The target is a phage tail protein, possibly a single domain of it, and the binder is a nanobody of 126 residues. The starting design has no reliable placement on the target. Every structure and effect described here is a prediction, and none rests on a binding measurement.

Target sequence: MAQSTILAAGVTAATSTDIDINNSQTVNVGIFGADGARLPRNVSFLIVMDTPDAPIPIAQIGLMSPVINLSGPGTFRVIRPAYTGAAFGVFLDGHG

Starting nanobody: QVQLVESGGGSVQAGGSLRLSCAASGNISSFNAMGWFRQAPGKEREGVAALITFGDKTYYADSVKGRFTVSLDNAKNTVYLQMNSLKPEDTALYYCAARSSPFVSPRLRPSKYDYWGQGTQVTVSA

Backbone model:
């Protein structure tokens, strides 16, 4: 399965494109940056899931957990905070 | 094999209504999204409406918001497009499409869909 960039690398506050996962599917969501770069220890990208009410945080990715597996059903997105340091983006590696 | 069959097209005067149907051969709850697309002669295929099959989310092109409604009937394995207040610029061949893998926005882009019907013609006269 090909990987997709869902948030371009940067350091500004930004939100990824939405990820729609059916109940029989999983995806890997992770951060990427320049070769050898490291996300600062105090910076985490927040993964939120839509609910019938407001979106809720369900996970985070960062230096210590750079990739996470998400299972459906649900609509998710990743929120990058503004920070200083090497630029990082978010990739999606989906499986059917 | 997945098959999508559109129906309900036809000719109508401006201001009129039509309801398009898309019957699927497989269980539509197994798709991530279903959508309606249209193509007028000499133009590129464009997204009209889409829905996420496991939730309440629907998406519309700006040109049809407030006039068109996409809906799903799981029992009949059918997706509908209710088209109200039709205009001559809505004249096009309308296609039903589906995606069966994790869906990444934008949800109205034709390249995001894996399965396609053969289309049903909608003609709106002034």
């Amino acid at each position: 399965m090909a990987q997709s960039t869902i948030l371009a690398a940067g350091v500004t506050a930004a939100t990824s494109t939405d990820i729609d996962i059916n109940n029989s599917q999983t995806v890997n969501v992770g951060i990427f940056g320049a070769d050898g770069a490291r996300l600062p220890r105090n910076v985490s990208f927040l993964i939120v899931m839509d609910t019938p009410d407001a979106p809720i945080p369900i996970a985070q990715i960062g230096l210590m957990s750079p990739v996470i597996n998400l299972s459906g059903p649900g609509t998710f997105r990743v929120i990058r905070p503004a920070y200083t340091g090497a630029a990082f983006g978010v990739f999606l590696d989906g499986h059917g | 094999q997945v098959q999508l069959v559109e129906s309900g097209g036809g000719s109508v005067q401006a201001g009129g209504s039509l309801r398009l149907s898309c019957a699927a051969s497989g269980n539509i709850s197994s798709f991530n999204a279903m959508g309606w697309f249209r193509q007028a002669p000499g133009k590129e295929r464009e997204g009209v409406a889409a829905l996420i099959t496991f939730g309440d989310k629907t998406y519309y092109a700006d040109s049809v918001k407030g006039r068109f409604t996409v809906s799903l009937d799981n029992a009949k394995n059918t997706v509908y497009l209710q088209m109200n207040s039709l205009k001559p610029e809505d004249t096009a061949l309308y296609y039903c499409a589906a995606r069966s893998s994790p869906f990444v926005s934008p949800r109205l882009r034709p390249s995001k869909y894996d399965y396609w019907g053969q289309g049903t013609q909608v003609t709106v006269s002034a």

Residues are numbered sequentially along each chain, not by an antibody scheme. Replacements are always in the binder, and each design is built from and compared with the template, the best design so far.

Problem: What does F to L at position 103 do? This CDR3 residue has no dependable contacts in the starting design.

Solution: The replacement is predicted to be highly advantageous, and the design becomes the template. The nanobody settles into place, with a hydrogen bond between the backbones of L103 and target D20. Leucine may help the loop lie along that strand.

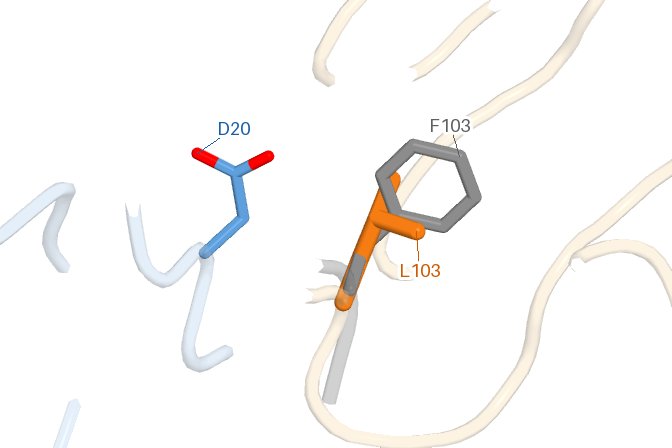
F to L at position 103 beside target D20, with the old side chain gray, the new one orange and the target blue. These views use one predicted model apiece and draw its polar contacts as dashes; the text counts only contacts that most of the models share.

Problem: How do G to N at position 55 and S to K at position 101 fare together? G55, in CDR2, has no consistent contact, while S101, in CDR3, grazes target Q25 and G96.

Solution: The design outperforms the template in silico and takes its place. N55 brushes target T75, and K101 adds a light touch on H95. Binder R99 gains a hydrogen bond to the H95 backbone, while binder K57 leaves target D50 and T75. Neither replacement can be credited alone.

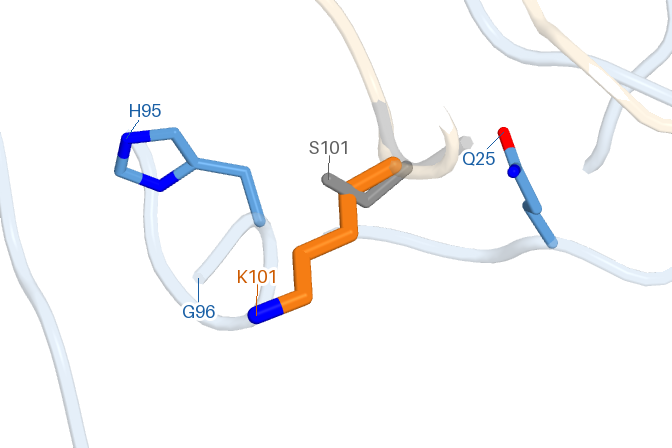
S to K at position 101, with target Q25, H95 and G96.

Problem: What follows from S to I at position 100? In CDR3, S100 hydrogen-bonds through its backbone to target Q25.

Solution: This is predicted to be damaging. The Q25 bond survives, binder N32 meets target D20, and binder T53 bonds to N22, but R99 loses its bond to H95. The bulkier side chain may shift the loop.

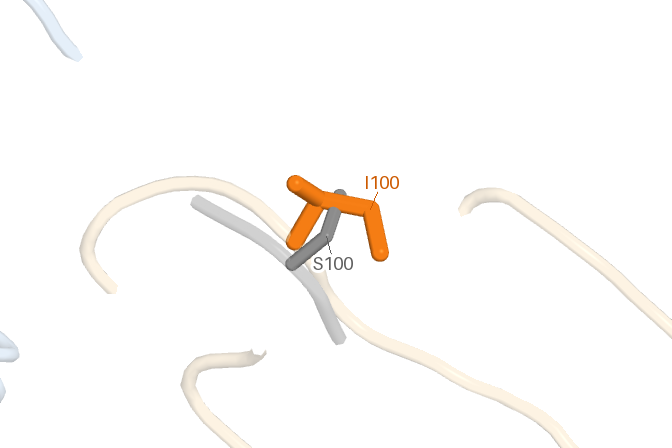
S to I at position 100, with no target residue close enough to draw.

Problem: What about L to I at position 103? L103 pairs backbone to backbone with target D20.

Solution: The design underperforms badly in silico and has no reliable placement. Isoleucine branches next to the backbone, which may disturb the pairing despite its being the same size as leucine.

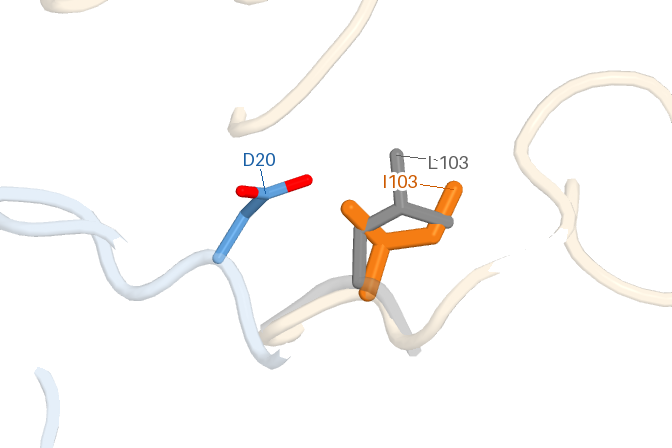
L to I at position 103, with target D20.

Problem: What is the effect of V to L at position 104? This CDR3 valine rests against target I6.

Solution: Leucine is predicted to be advantageous and is carried forward. It reaches target I19 and L92 as well as I6, although R99 loses its bond to H95. The longer side chain probably covers this hydrophobic patch more fully.

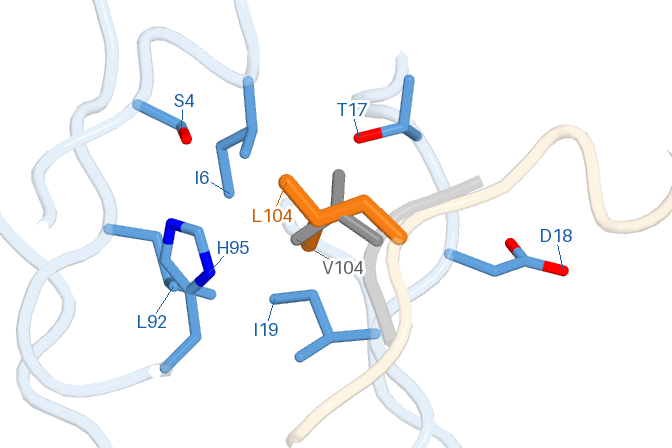
V to L at position 104, with target residues including I6, I19 and L92.

Problem: How does S to I at position 105 fare? S105, in CDR3, lies against target D18, pairs with its backbone and makes a further hydrogen bond to that backbone.

Solution: The prediction is severely damaging, and the binding mode becomes uncertain. Isoleucine has no hydroxyl to offer and may crowd the closely paired backbones.

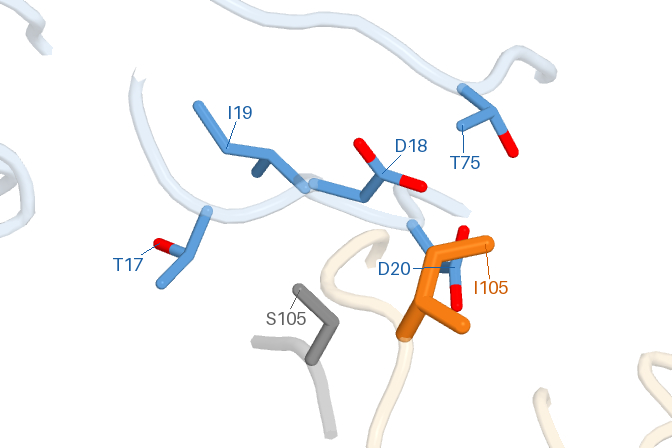
S to I at position 105, laid onto the template's pose near target D18 and I19.

Problem: What happens with L to F at position 103 and L to V at position 104, the starting residues? L103 bonds to the backbone of target D20, and L104 contacts I6, I19 and L92.

Solution: The design underperforms by a wide margin in silico. F103 keeps the backbone bond and leans on D20, but V104 reaches only I6, and S105 sits less snugly against D18. Lost hydrophobic contact probably contributes, and the earlier single replacements favor leucine at both positions.

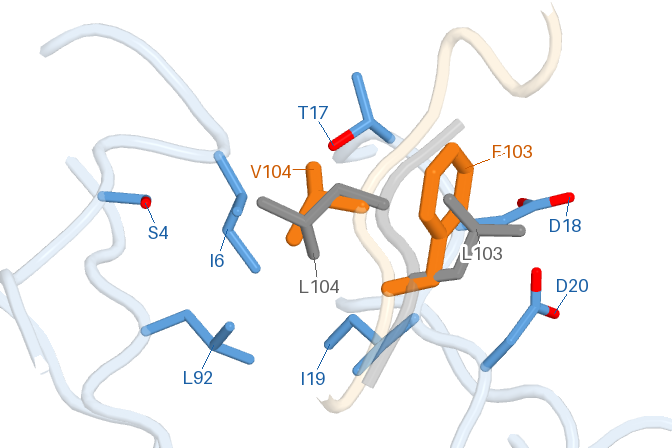
L to F at position 103 and L to V at position 104, with target residues including I6, I19, D20 and L92.

Problem: What comes of L to I at position 104 with R to E at position 107? L104 covers the patch around target I6. R107, also in CDR3, lies against target D18 and forms salt bridges with D18 and D20.

Solution: The pair is predicted to be very damaging, leaving no dependable pose. Glutamate would face like charges on the aspartates, a likely cause, though isoleucine may also fit poorly.

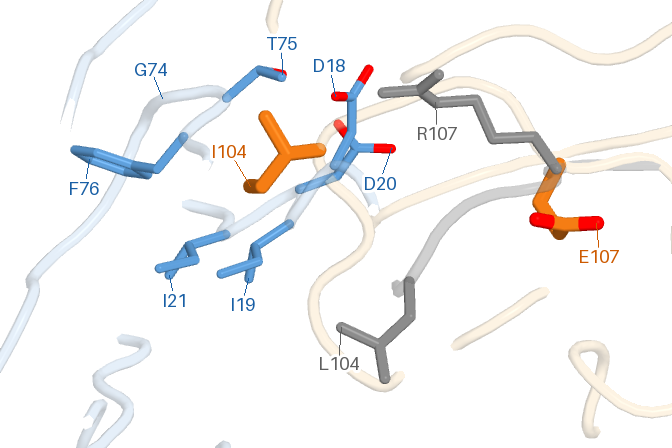
L to I at position 104 and R to E at position 107, laid onto the template's pose near target D18, I19 and D20.

Problem: How do P to G at position 102 and R to S at position 107 compare with the template? P102, in CDR3, sits against target Q25, V27 and H95, while R107 bridges D18 and D20.

Solution: The design underperforms sharply in silico, and its placement is uncertain. Glycine may loosen the loop and serine cannot form salt bridges, so either could be responsible.

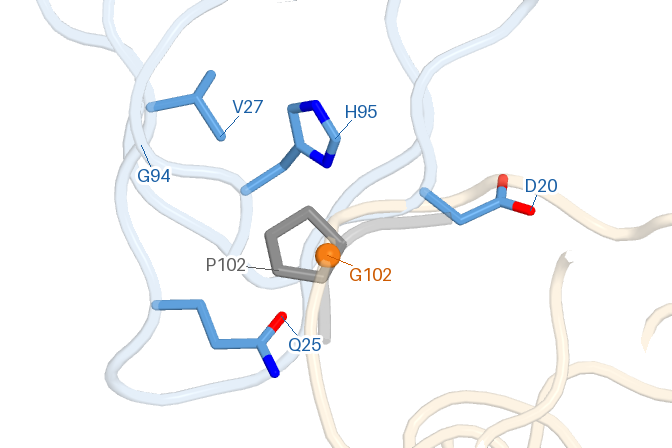
P to G at position 102, laid onto the template's pose near target Q25, V27 and H95.

Problem: What do S to T at position 30 and F to L at position 54 do? S30, in CDR1, just reaches target N22. F54, in CDR2, lies across D20, I21, N22, P73 and G74.

Solution: Together they are predicted to be highly damaging, and no clear pose emerges. Losing the broad aromatic ring is the likelier cause, but the two effects are not separated.

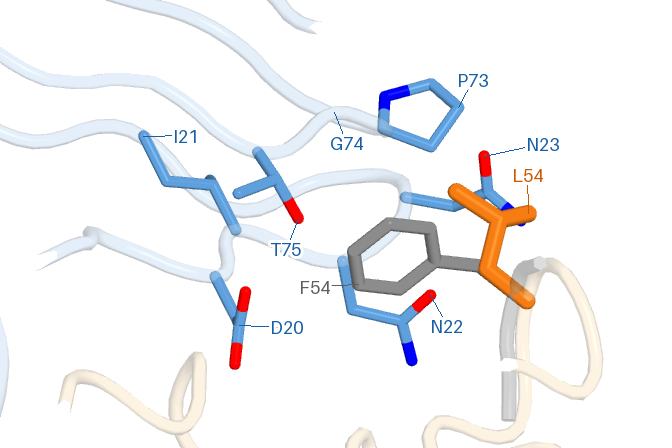
F to L at position 54, laid onto the template's pose near target D20, I21, N22, P73 and G74.

Problem: What about K to F at position 101 with P to L at position 102? In the current template, K101 rests on target G96, and P102 on Q25, V27 and H95.

Solution: This design greatly underperforms in silico and cannot be placed reliably. The loop may need proline's rigidity, or may lack room for the added hydrophobic bulk.

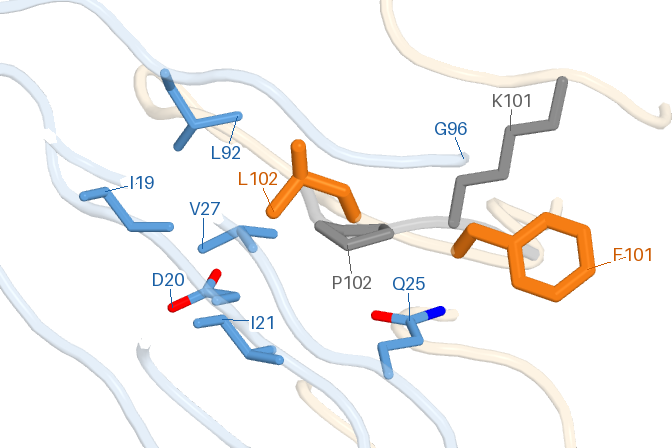
K to F at position 101 and P to L at position 102, with target residues including Q25, V27 and G96.

Problem: How does I to L at position 52 fare alongside R to Y at position 107? I52, in CDR2, skims target D20, and R107 pairs with D18 and D20.

Solution: The combination is predicted to be severely damaging, with no settled pose. Tyrosine lacks the charge that suits the aspartates, though L52 may share the blame.

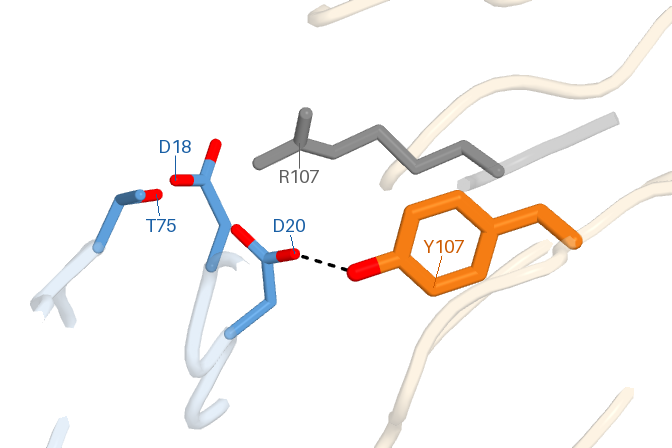
R to Y at position 107, with target D18, D20 and T75.

Problem: What follows from T to P at position 53 and R to K at position 107? T53, in CDR2, lightly touches target N22, and R107 makes its salt bridges to D18 and D20.

Solution: In silico the design underperforms heavily, and its placement becomes unreliable. Lysine keeps the charge but may not span the aspartates as arginine's forked tip does. Proline could equally distort CDR2.

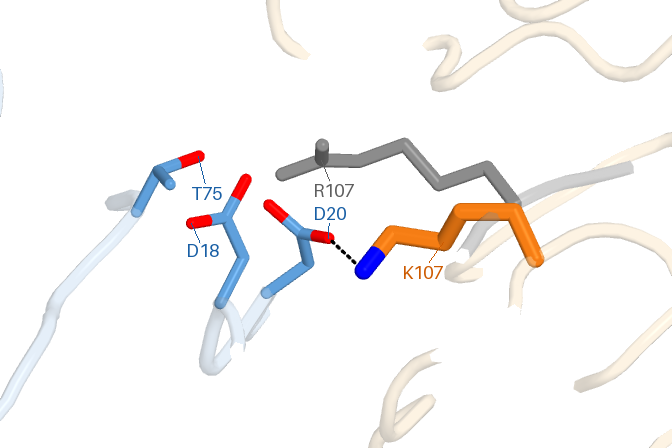
R to K at position 107, with target D18, D20 and T75.

Problem: What is the effect of S to T at position 29 with N to V at position 32, both in CDR1? The S29 backbone hydrogen-bonds to target N22, while N32 bonds to Q25 and the backbone of D20.

Solution: The pair is predicted to be advantageous and enters the template. T29 keeps the N22 bond, and V32 trades hydrogen bonds for close contact with D20 and N22. A snug nonpolar fit may be worth more here, though T29 could also contribute.

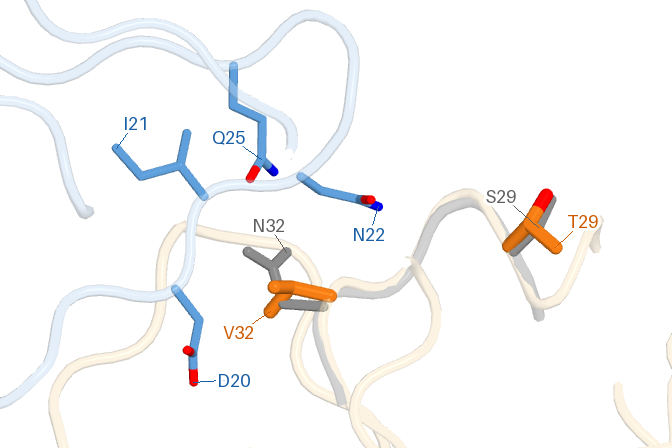
S to T at position 29 and N to V at position 32, with target D20, I21, N22 and Q25.

Problem: What does F to E at position 54 do? F54 covers target D20, I21, N22, P73 and G74.

Solution: The replacement is predicted to be highly damaging, leaving the pose undefined. Removing the ring probably costs broad contact, and glutamate would bring negative charge near D20.

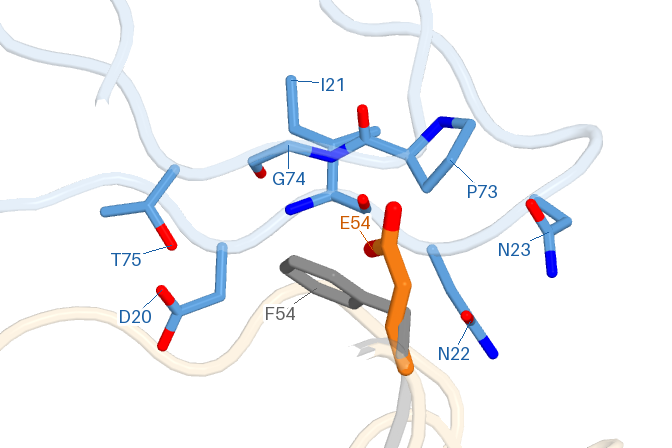
F to E at position 54, laid onto the template's pose near target D20, I21, N22, P73 and G74.

Problem: How do F to L at position 31 and P to Q at position 102 fare? The backbone of F31, in CDR1, bonds to target N22, and P102 now rests on Q25 and V27.

Solution: The design underperforms greatly in silico. L31 keeps the N22 bond, Q102 bonds through its backbone to Q25 and contacts V27 and L92, and binder K57 gains a salt bridge with target D50. These contacts do not explain the decline.

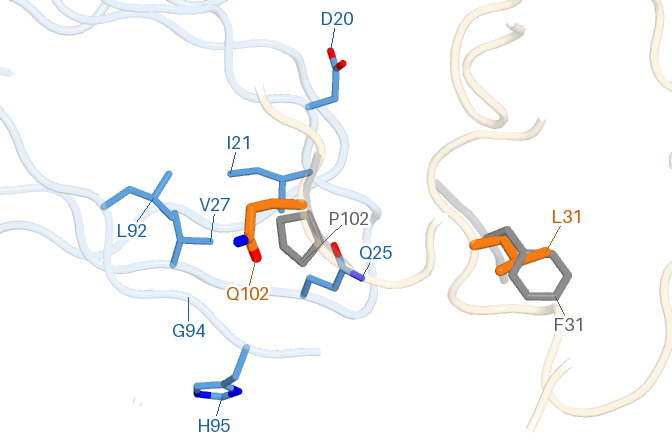
F to L at position 31 and P to Q at position 102, with target residues including Q25, V27 and L92.

The best design overall carries T29, V32, N55, K101, L103 and L104. It far outperforms the start in silico and has a confidently predicted interface.

Final nanobody: QVQLVESGGGSVQAGGSLRLSCAASGNITSFVAMGWFRQAPGKEREGVAALITFNDKTYYADSVKGRFTVSLDNAKNTVYLQMNSLKPEDTALYYCAARSKPLLSPRLRPSKYDYWGQGTQVTVSA

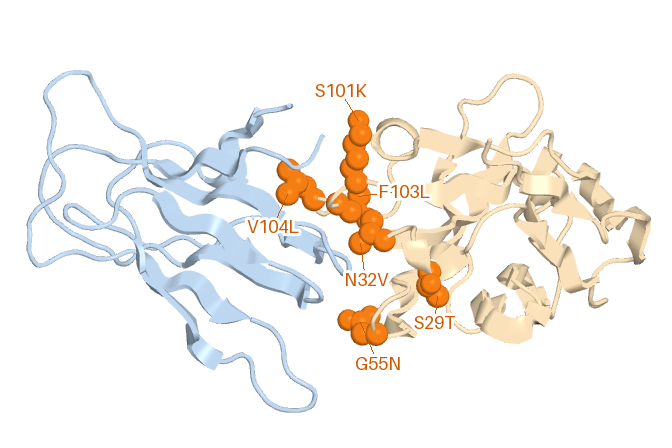
The final complex, with the target pale blue, the binder pale orange and side chains that differ from the start as orange spheres.

For this target, the predictions favor a CDR3 that pairs its backbone with the strand carrying D18 and D20, using leucine at 103 and a small, polar serine at 105. They favor leucine at 104 to reach target I6 and I19, and an aromatic ring at 54 to cover the surface from target D20 to N22 and around P73 and G74. Backbone bonds from binder positions 29 to 31 hold target N22, with a compact valine at 32 alongside, while binder S100 bonds to Q25.

The predictions also favor keeping arginine at 107, opposite the target's aspartates, and proline at 102, against Q25 and V27, although both were replaced only alongside other changes. They argue against isoleucine at 100, 103 or 105, phenylalanine at 103, and negative charge near target D18 and D20.